# Designing a minibinder against a Bifidobacterium ABC transporter protein

The target is an ABC transporter ATP-binding protein from Bifidobacterium, or possibly one domain of it: MDFNVNDWLGDWISFEHLINNHDPNLDRAWKDSTKAMRSKPLFAIMMLGDARRFWAKACKTSGKEWRFRIGGWHIEQPSAVGDDDAVAGFNLTWLDEKRTPITTHEYRLDHVHDKGLEGKPCYVFHASDAGASDPFAVLIAMEPMPERSALRHGGLLSHLHFQYASDEGELIKGTGKQATLRHRMWYPTMCAAEGTLLDQCNIVRALHHLQAWRELPVPSSD

The starting design is a minibinder of 94 residues: MATLEELLQKFKKAFVKYVSEEDREQAEFVMDHIIGQEAGRGTEELTKEEIEEFISINKAMIKVLKKDDSDKAKEAIAALKEIIEFLEKLLKEK

This is the structural model for those sequences.
Amino acid sequence: MDFNVNDWLGDWISFEHLINNHDPNLDRAWKDSTKAMRSKPLFAIMMLGDARRFWAKACKTSGKEWRFRIGGWHIEQPSAVGDDDAVAGFNLTWLDEKRTPITTHEYRLDHVHDKGLEGKPCYVFHASDAGASDPFAVLIAMEPMPERSALRHGGLLSHLHFQYASDEGELIKGTGKQATLRHRMWYPTMCAAEGTLLDQCNIVRALHHLQAWRELPVPSSD
Amino acid sequence: MATLEELLQKFKKAFVKYVSEEDREQAEFVMDHIIGQEAGRGTEELTKEEIEEFISINKAMIKVLKKDDSDKAKEAIAALKEIIEFLEKLLKEK
Repeated sequence: MDFNVNDWLGDWISFEHLINNHDPNLDRAWKDSTKAMRSKPLFAIMMLGDARRFWAKACKTSGKEWRFRIGGWHIEQPSAVGDDDAVAGFNLTWLDEKRTPITTHEYRLDHVHDKGLEGKPCYVFHASDAGASDPFAVLIAMEPMPERSALRHGGLLSHLHFQYASDEGELIKGTGKQATLRHRMWYPTMCAAEGTLLDQCNIVRALHHLQAWRELPVPSSD
Repeated sequence: MATLEELLQKFKKAFVKYVSEEDREQAEFVMDHIIGQEAGRGTEELTKEEIEEFISINKAMIKVLKKDDSDKAKEAIAALKEIIEFLEKLLKEK
């Protein structure tokens, strides 16, 4: 797993925003997802009988140290750092649910944590410019999957899971090979923002093993 | 004495064996979610209401599984009963 900043650059919108967006097409995608889930009674029971409610609980962007919703990210190339080569990292602006800037940090890749989100490898970034109590000082994130270019080739909208805290110890317990996430089912998720409403609906549908729509079922109003 | 996480991992294995091959990835994902929510913070952080809700969910799953006489269903039911017993003890201690 090699960090490639180009997979991160640009705008991201939180999946929680998609969960809370009540456009008729998104409502339909979630309704279809709930119906598909309910066809398997054990999964329906485990997932609280409502796909939207299940993912809202797992994908909420608020946490212990930042109690408000996060609407997305804006990510740019890292600033120049002395005479040395490019640093593995980026400048990330955290956006609130109105997409107004909360804060901007320069993140640097510290290491890869092999048993991260969903048991998959994730990057551990540290903000080089954050104070010790800053709730965004540490960022753990999966590699964007699929890569952002996949959408242009008929692929799924790029998305990734992440976590954040003021200190790595708030997210990871233990050291070395035995290190594990403290909050294994906290899955705040970013989706690439360049996707259309159709692309957003199709990530919801794909998550529940439904066939992608070729066009929106409910025409947009004026 | 087994921990809640160990009991949930035992049920996870039984449930993954119970479901069809096409559902195994989803079963693992959902079970990892439940394990993280119910055991990942430590049992002392669970409220009475959360414990009661989880007992109810496990009982509802047993009700569905009882309709299937297979050995795989019986194994899954036995694991759920261990979880319910643990949770009922935990509830009394709150």

The site is largely hydrophobic. Target residues Leu42, Phe43, Ile45, Met46 and Met47 form a helical patch beside Phe54 and Trp55, with charged residues such as Lys40, Lys57 and Arg184 around it. Three binder helices meet this surface.

All structures here are computed, as is every verdict on whether binding rises, falls or holds; nothing is measured. Each candidate is made from the best design so far, called the parent, and compared with it. Replacements come in pairs, so an outcome belongs to both, and the reasons offered are inferences.

## The hydrophobic patch and its rim

What does Q37S+M61K do to the starting design? Computed binding goes down. In the parent, binder Gln37 lies against target Lys57, and binder Met61 rests on target Leu42, Ile45 and Met46. The candidate has no reliable pose, so its contacts are unknown. Serine has less reach than glutamine, and lysine would bring a charge into a greasy patch; either could be costly.

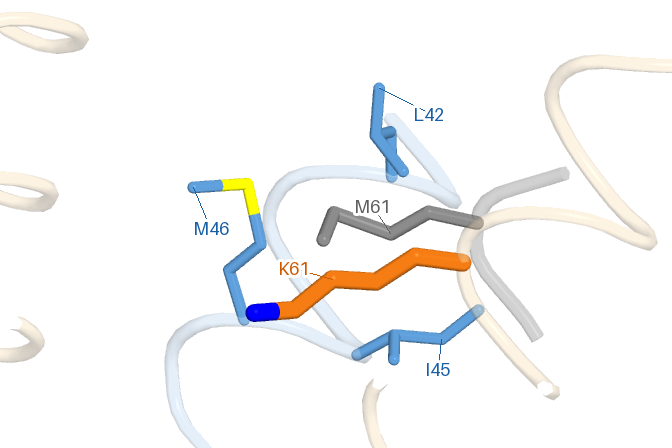
M61K is shown by target Leu42, Ile45 and Met46, with the old side chain in gray, the new one in orange and target residues in blue. The close-ups each come from a single predicted structure, whose polar contacts are dashed; the text follows the consensus of the predictions, so the two can differ.

How does F15Y+A60G fare? It ranks worse. Binder Phe15 ordinarily sits against target Leu42, Phe43 and Met46, while binder Ala60 touches target Ile45. Where this candidate binds is uncertain. Tyrosine's hydroxyl may lack a partner among those nonpolar side chains, and glycine both removes a methyl group and tends to loosen a helix.

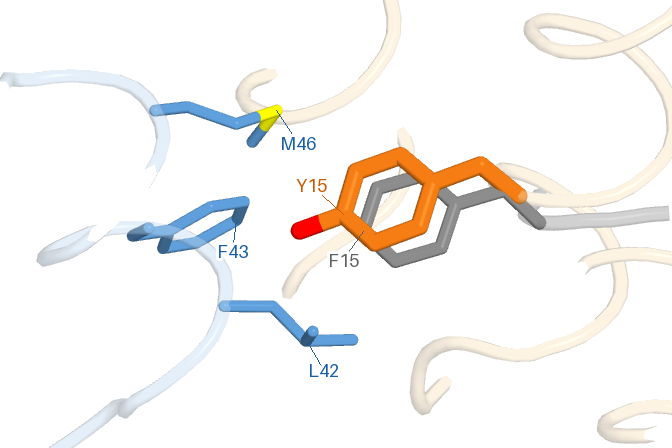
F15Y is drawn with target Leu42, Phe43 and Met46.

What follows from D23K+Q26K? Computed binding drops sharply. The parent's Asp23 forms a salt bridge with target Lys40, and both it and binder Gln26 lean on target Phe43. The candidate cannot be placed with confidence, but exchanging the acid for lysine and adding another lysine nearby would plausibly turn attraction to Lys40 into repulsion.

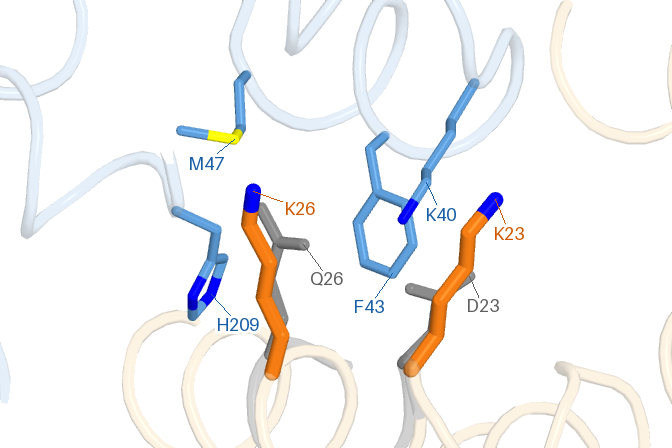
D23K+Q26K is laid onto the parent's pose, near target Lys40, Phe43, Met47 and His209.

Where does D23Q+F29W land? Below the parent in the ranking. Glutamine at binder position 23 is neutral and cannot keep the salt bridge to target Lys40. Binder Phe29 lies against target Trp55 and Tyr187, where a larger ring may fit poorly. With no dependable pose, neither explanation can be checked.

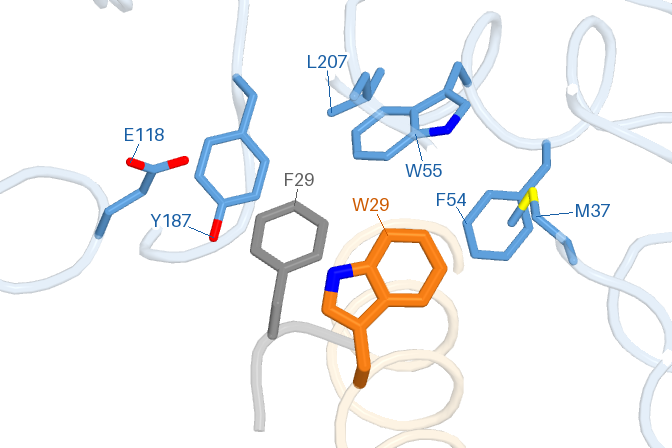
F29W appears among target residues including Phe54, Trp55, Tyr187 and Leu207.

What is the effect of D32S+M61G? Computed binding falls. Binder Asp32 touches target Met185 in the parent, and serine shortens that side chain. Glycine at position 61 removes the whole side chain that covers target Leu42, Ile45 and Met46. Lost hydrophobic packing is a reasonable suspect, though the candidate's placement is unresolved.

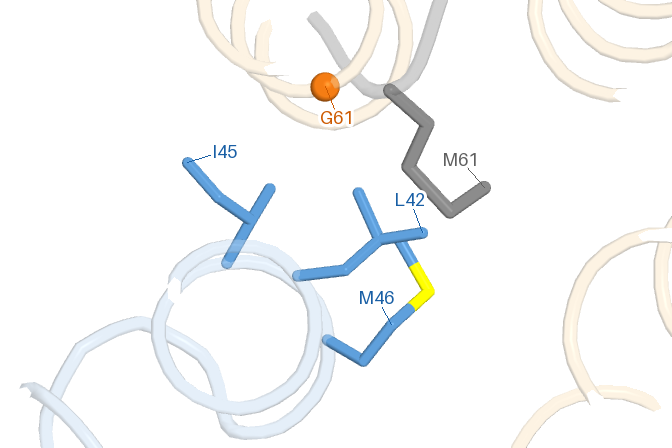
M61G is shown beside target Leu42, Ile45 and Met46.

How does Y18D+D32E compare? This candidate ranks worse and yields no trustworthy pose. The parent's Tyr18 rests on target Leu42, and a short, charged aspartate would be a poor cover for leucine. Glutamate at binder position 32, beside target Met185 in the parent, keeps the charge but extends it. The starting design remains the parent.

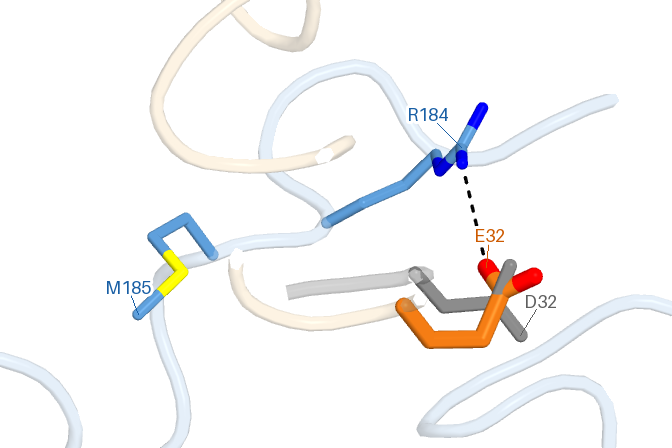
D32E is drawn next to target Arg184 and Met185.

## Helix 2 and its neighbours

What happens with Q26Y+Q37M? Computed binding goes up by a large margin. Binder Gln26 touches only target Phe43, whereas Tyr26 also reaches Met47, Trp55, Leu207 and His208, and hydrogen-bonds to His208. Binder position 37 shifts from target Lys57 to Phe54, a natural partner for methionine.

Elsewhere, the backbone of binder Glu22 gains a hydrogen bond to target His209, and binder Val30 meets target Trp55, although binder Asp32 now sits near the like-charged target Glu118. The broad reach of the tyrosine ring suggests a source for the gain, but methionine may share in it. Both replacements carry forward in the new parent.

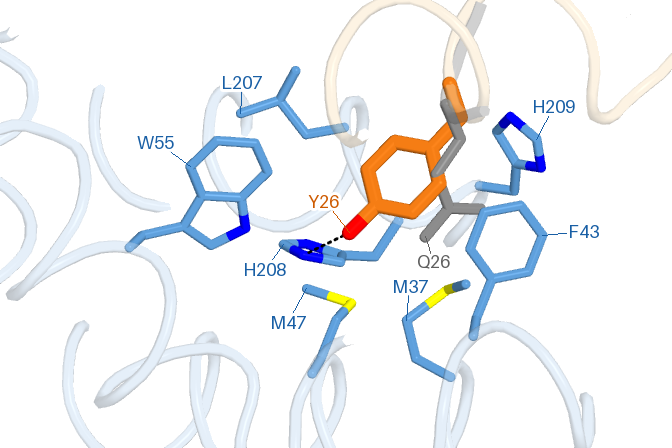
Q26Y is shown with the old binder laid onto the new pose, among target residues including Phe43, Met47, Trp55, Leu207 and His208.

What does Y26W+I57K change? Computed binding stays about level, and the parent is kept. Binder Trp26 still touches target Phe43 and His208, but trades Met47, Trp55, Leu207 and the hydrogen bond for Met37, Lys40 and His209. Binder position 57 moves from target Leu48 to Ile45, and binder Phe11 loses target Met46. Another large aromatic ring seems acceptable at position 26, unless the two replacements offset each other.

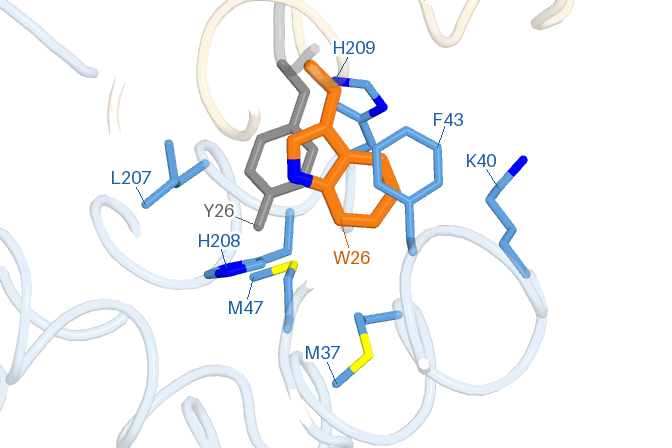
Y26W is drawn with target residues including Met37, Lys40, Phe43, His208 and His209.

## Helices facing target Leu42 and Phe43

How does V64I+L65I turn out? It ranks worse. Binder Ile64 keeps valine's contacts with target Pro41 and Leu42 and adds Ile45, while Ile65 still touches Leu42. Binder Glu53 also gains a salt bridge to target Lys57. However, binder Phe11 loses target Met46, Glu22 loses its backbone bond to His209, and Tyr26 leaves Met47. The local contacts do not explain the decline; the changed shapes may shift how the binder sits.

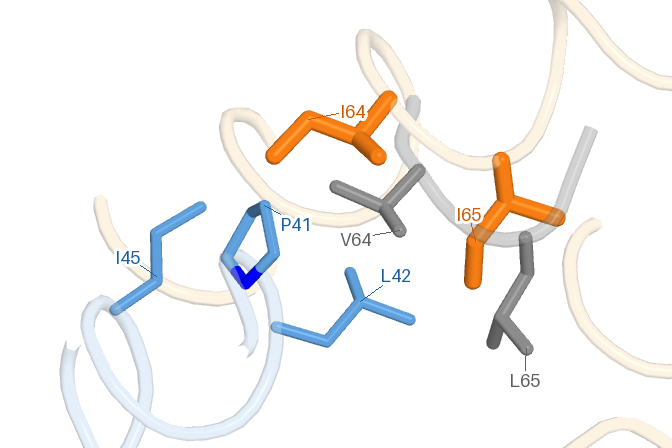
V64I+L65I is shown against target Pro41, Leu42 and Ile45.

What comes of Y18I+M61I? Computed binding goes far down. Unlike tyrosine, binder Ile18 makes no lasting contact with the target. Binder Ile61 keeps target Ile45 and Met46 but no longer reaches Leu42, so both positions let go of the same leucine. Binder Tyr26 picks up target His209, while Val30 loses Trp55. Hydrophobic character alone appears insufficient when a side chain lacks the reach.

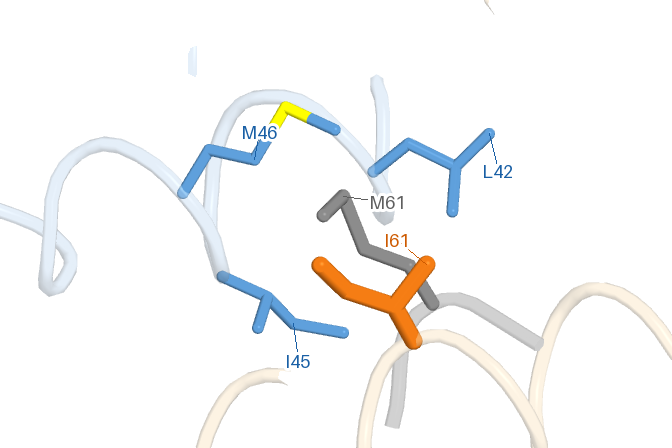
M61I appears with target Leu42, Ile45 and Met46.

Where does F15V+Y18L rank? Far below the parent. Binder Phe15 spans target Leu42, Phe43 and Met46, but valine only grazes Leu42, and binder Leu18 has no stable contact where tyrosine meets Leu42. Binder Tyr26 exchanges target His208 for His209, and the Phe11 contact with Met46 and the Glu22 backbone bond both disappear. Shrinking both rings probably leaves helix 1 with little hold on the patch.

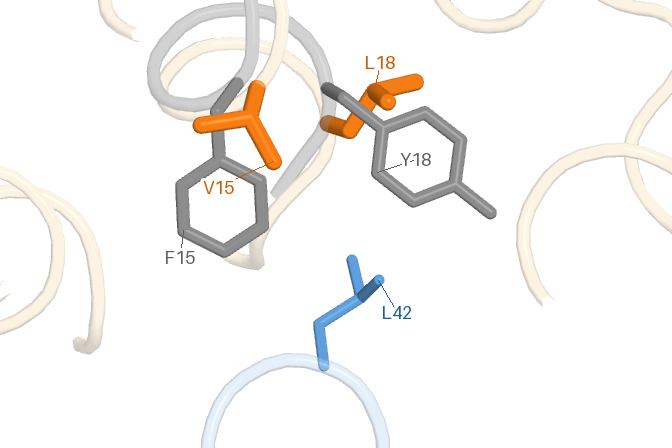
F15V+Y18L is shown near target Leu42, with the old binder laid onto the new pose.

What does Y18M+V30Y bring? A large fall in computed binding. Binder Met18 still touches target Leu42, and binder Tyr30 keeps valine's partners, target Phe43, Met47, Phe54 and Trp55, while adding Met37. These contacts alone do not account for the result. Binder Tyr26 gains target His209 but loses Met47, and the Phe11 contact and Glu22 bond go too, so the bulk at position 30 may be displacing its neighbours.

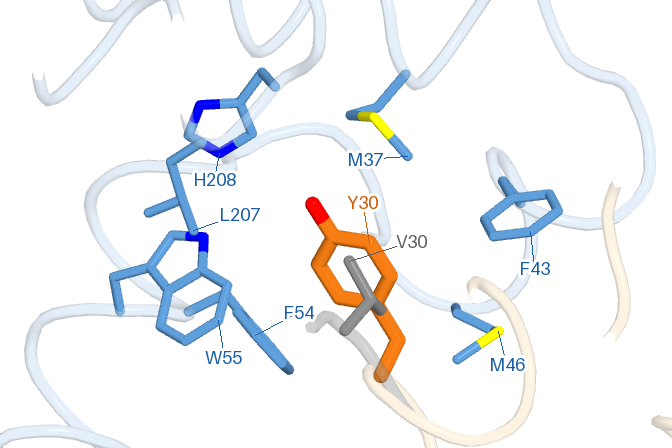
V30Y is drawn among target residues including Met37, Phe43, Phe54 and Trp55.

## Helices 2 and 3 across the site

How does F29T+V64A perform? It ranks better. Binder Phe29, which in this parent touches target Trp55, His159 and Leu207, gives way to a threonine touching only Trp55. Binder Ala64 just brushes target Leu42 and Ile45, where valine rests on Pro41 and Leu42. Binder Glu53 gains a salt bridge to target Lys57 and binder Ile57 meets Ile45, while Phe11 and Ala60 lose their contacts with Met46 and Ile45, respectively.

Smaller side chains may let the helices settle more comfortably. The salt bridge is unlikely to be the whole reason, since it also appears with V64I+L65I. This candidate becomes the parent.

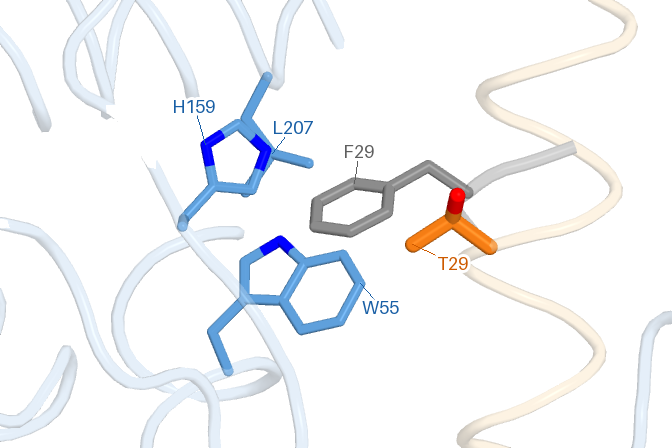
F29T is shown beside target Trp55, His159 and Leu207.

What is the result of I34F+A64L? Computed binding goes down. Binder Phe34 touches the same target residues as isoleucine, Met46 and Phe54. Binder Leu64 sits more fully on target Pro41, Leu42 and Ile45, and binder Ala60 regains Ile45, yet Tyr26 loses Met47. As with isoleucine at position 64, added bulk there accompanies a worse rank, perhaps through crowding, though Phe34 could equally be responsible.

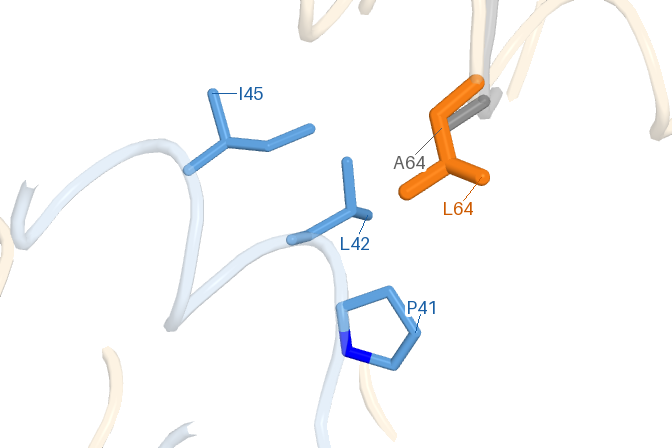
A64L is drawn against target Pro41, Leu42 and Ile45.

What about Y26A+V30M? It ranks far worse. Binder Ala26 retains target Phe43 but gives up tyrosine's contacts with Met47, Leu207 and His208. Binder Met30 gains target Met46 and loses Trp55. Binder Glu53 forms a salt bridge with target Arg53 and Asp32 moves away from Glu118, but binder Arg41 approaches the like-charged target Lys60. Losing the ring is a likely cause, with methionine possibly adding to the cost.

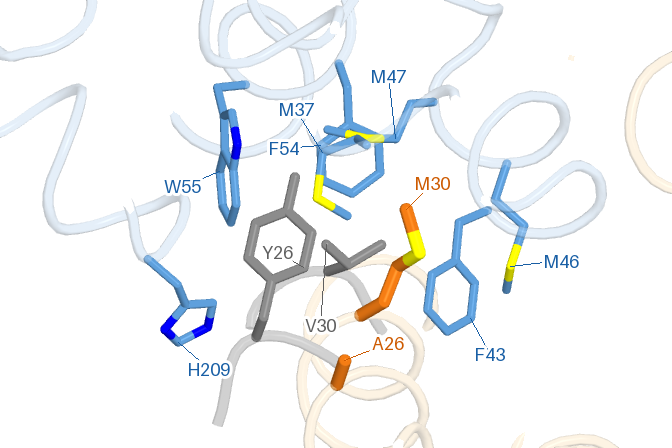
Y26A+V30M appears among target residues including Phe43, Met46, Met47, Phe54 and Trp55.

## The whole interface

The best design overall carries Q26Y+F29T+Q37M+V64A. It ranks far better than the start, and its predicted interface is confident.

Its sequence is: MATLEELLQKFKKAFVKYVSEEDREYAETVMDHIIGMEAGRGTEELTKEEIEEFISINKAMIKALKKDDSDKAKEAIAALKEIIEFLEKLLKEK

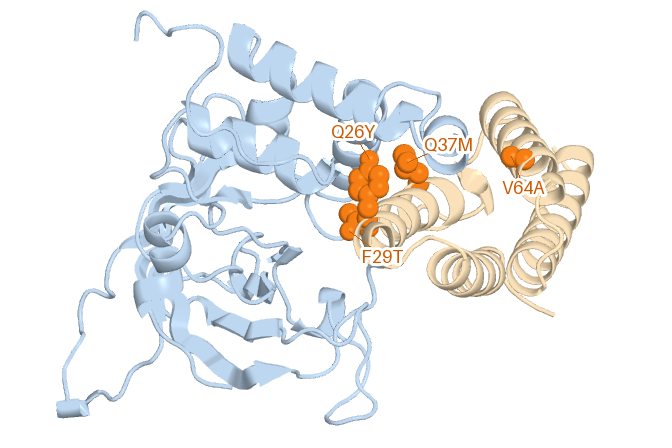
The final complex shows the target in pale blue and the binder in pale orange, with side chains that differ from the start as orange spheres.

The predictions favor broad, well-fitted cover of the target's hydrophobic patch. Binder Phe15, Tyr18, Met61 and Leu65 gather around target Leu42, with Phe15 and Met61 also covering Met46. Position 26 appears to want a large aromatic, tyrosine or possibly tryptophan, that bridges target Phe43 and His208. Compact Val30 and Ile34, together with Met37, supply nonpolar contact around target Phe54. At the rim, binder Asp23, Glu5 and Glu53 pair with target Lys40, Arg184 and Lys57, respectively.

The predictions also lean toward small side chains at binder positions 29 and 64, and against extra bulk at 30 and 34. They discourage removing the acid at 23, shrinking the rings at 15, 18 and 26, and putting charge or glycine against the hydrophobic patch. Because every replacement is tested with a partner, these preferences are inferred from pairs, and more contact does not reliably mean better computed binding.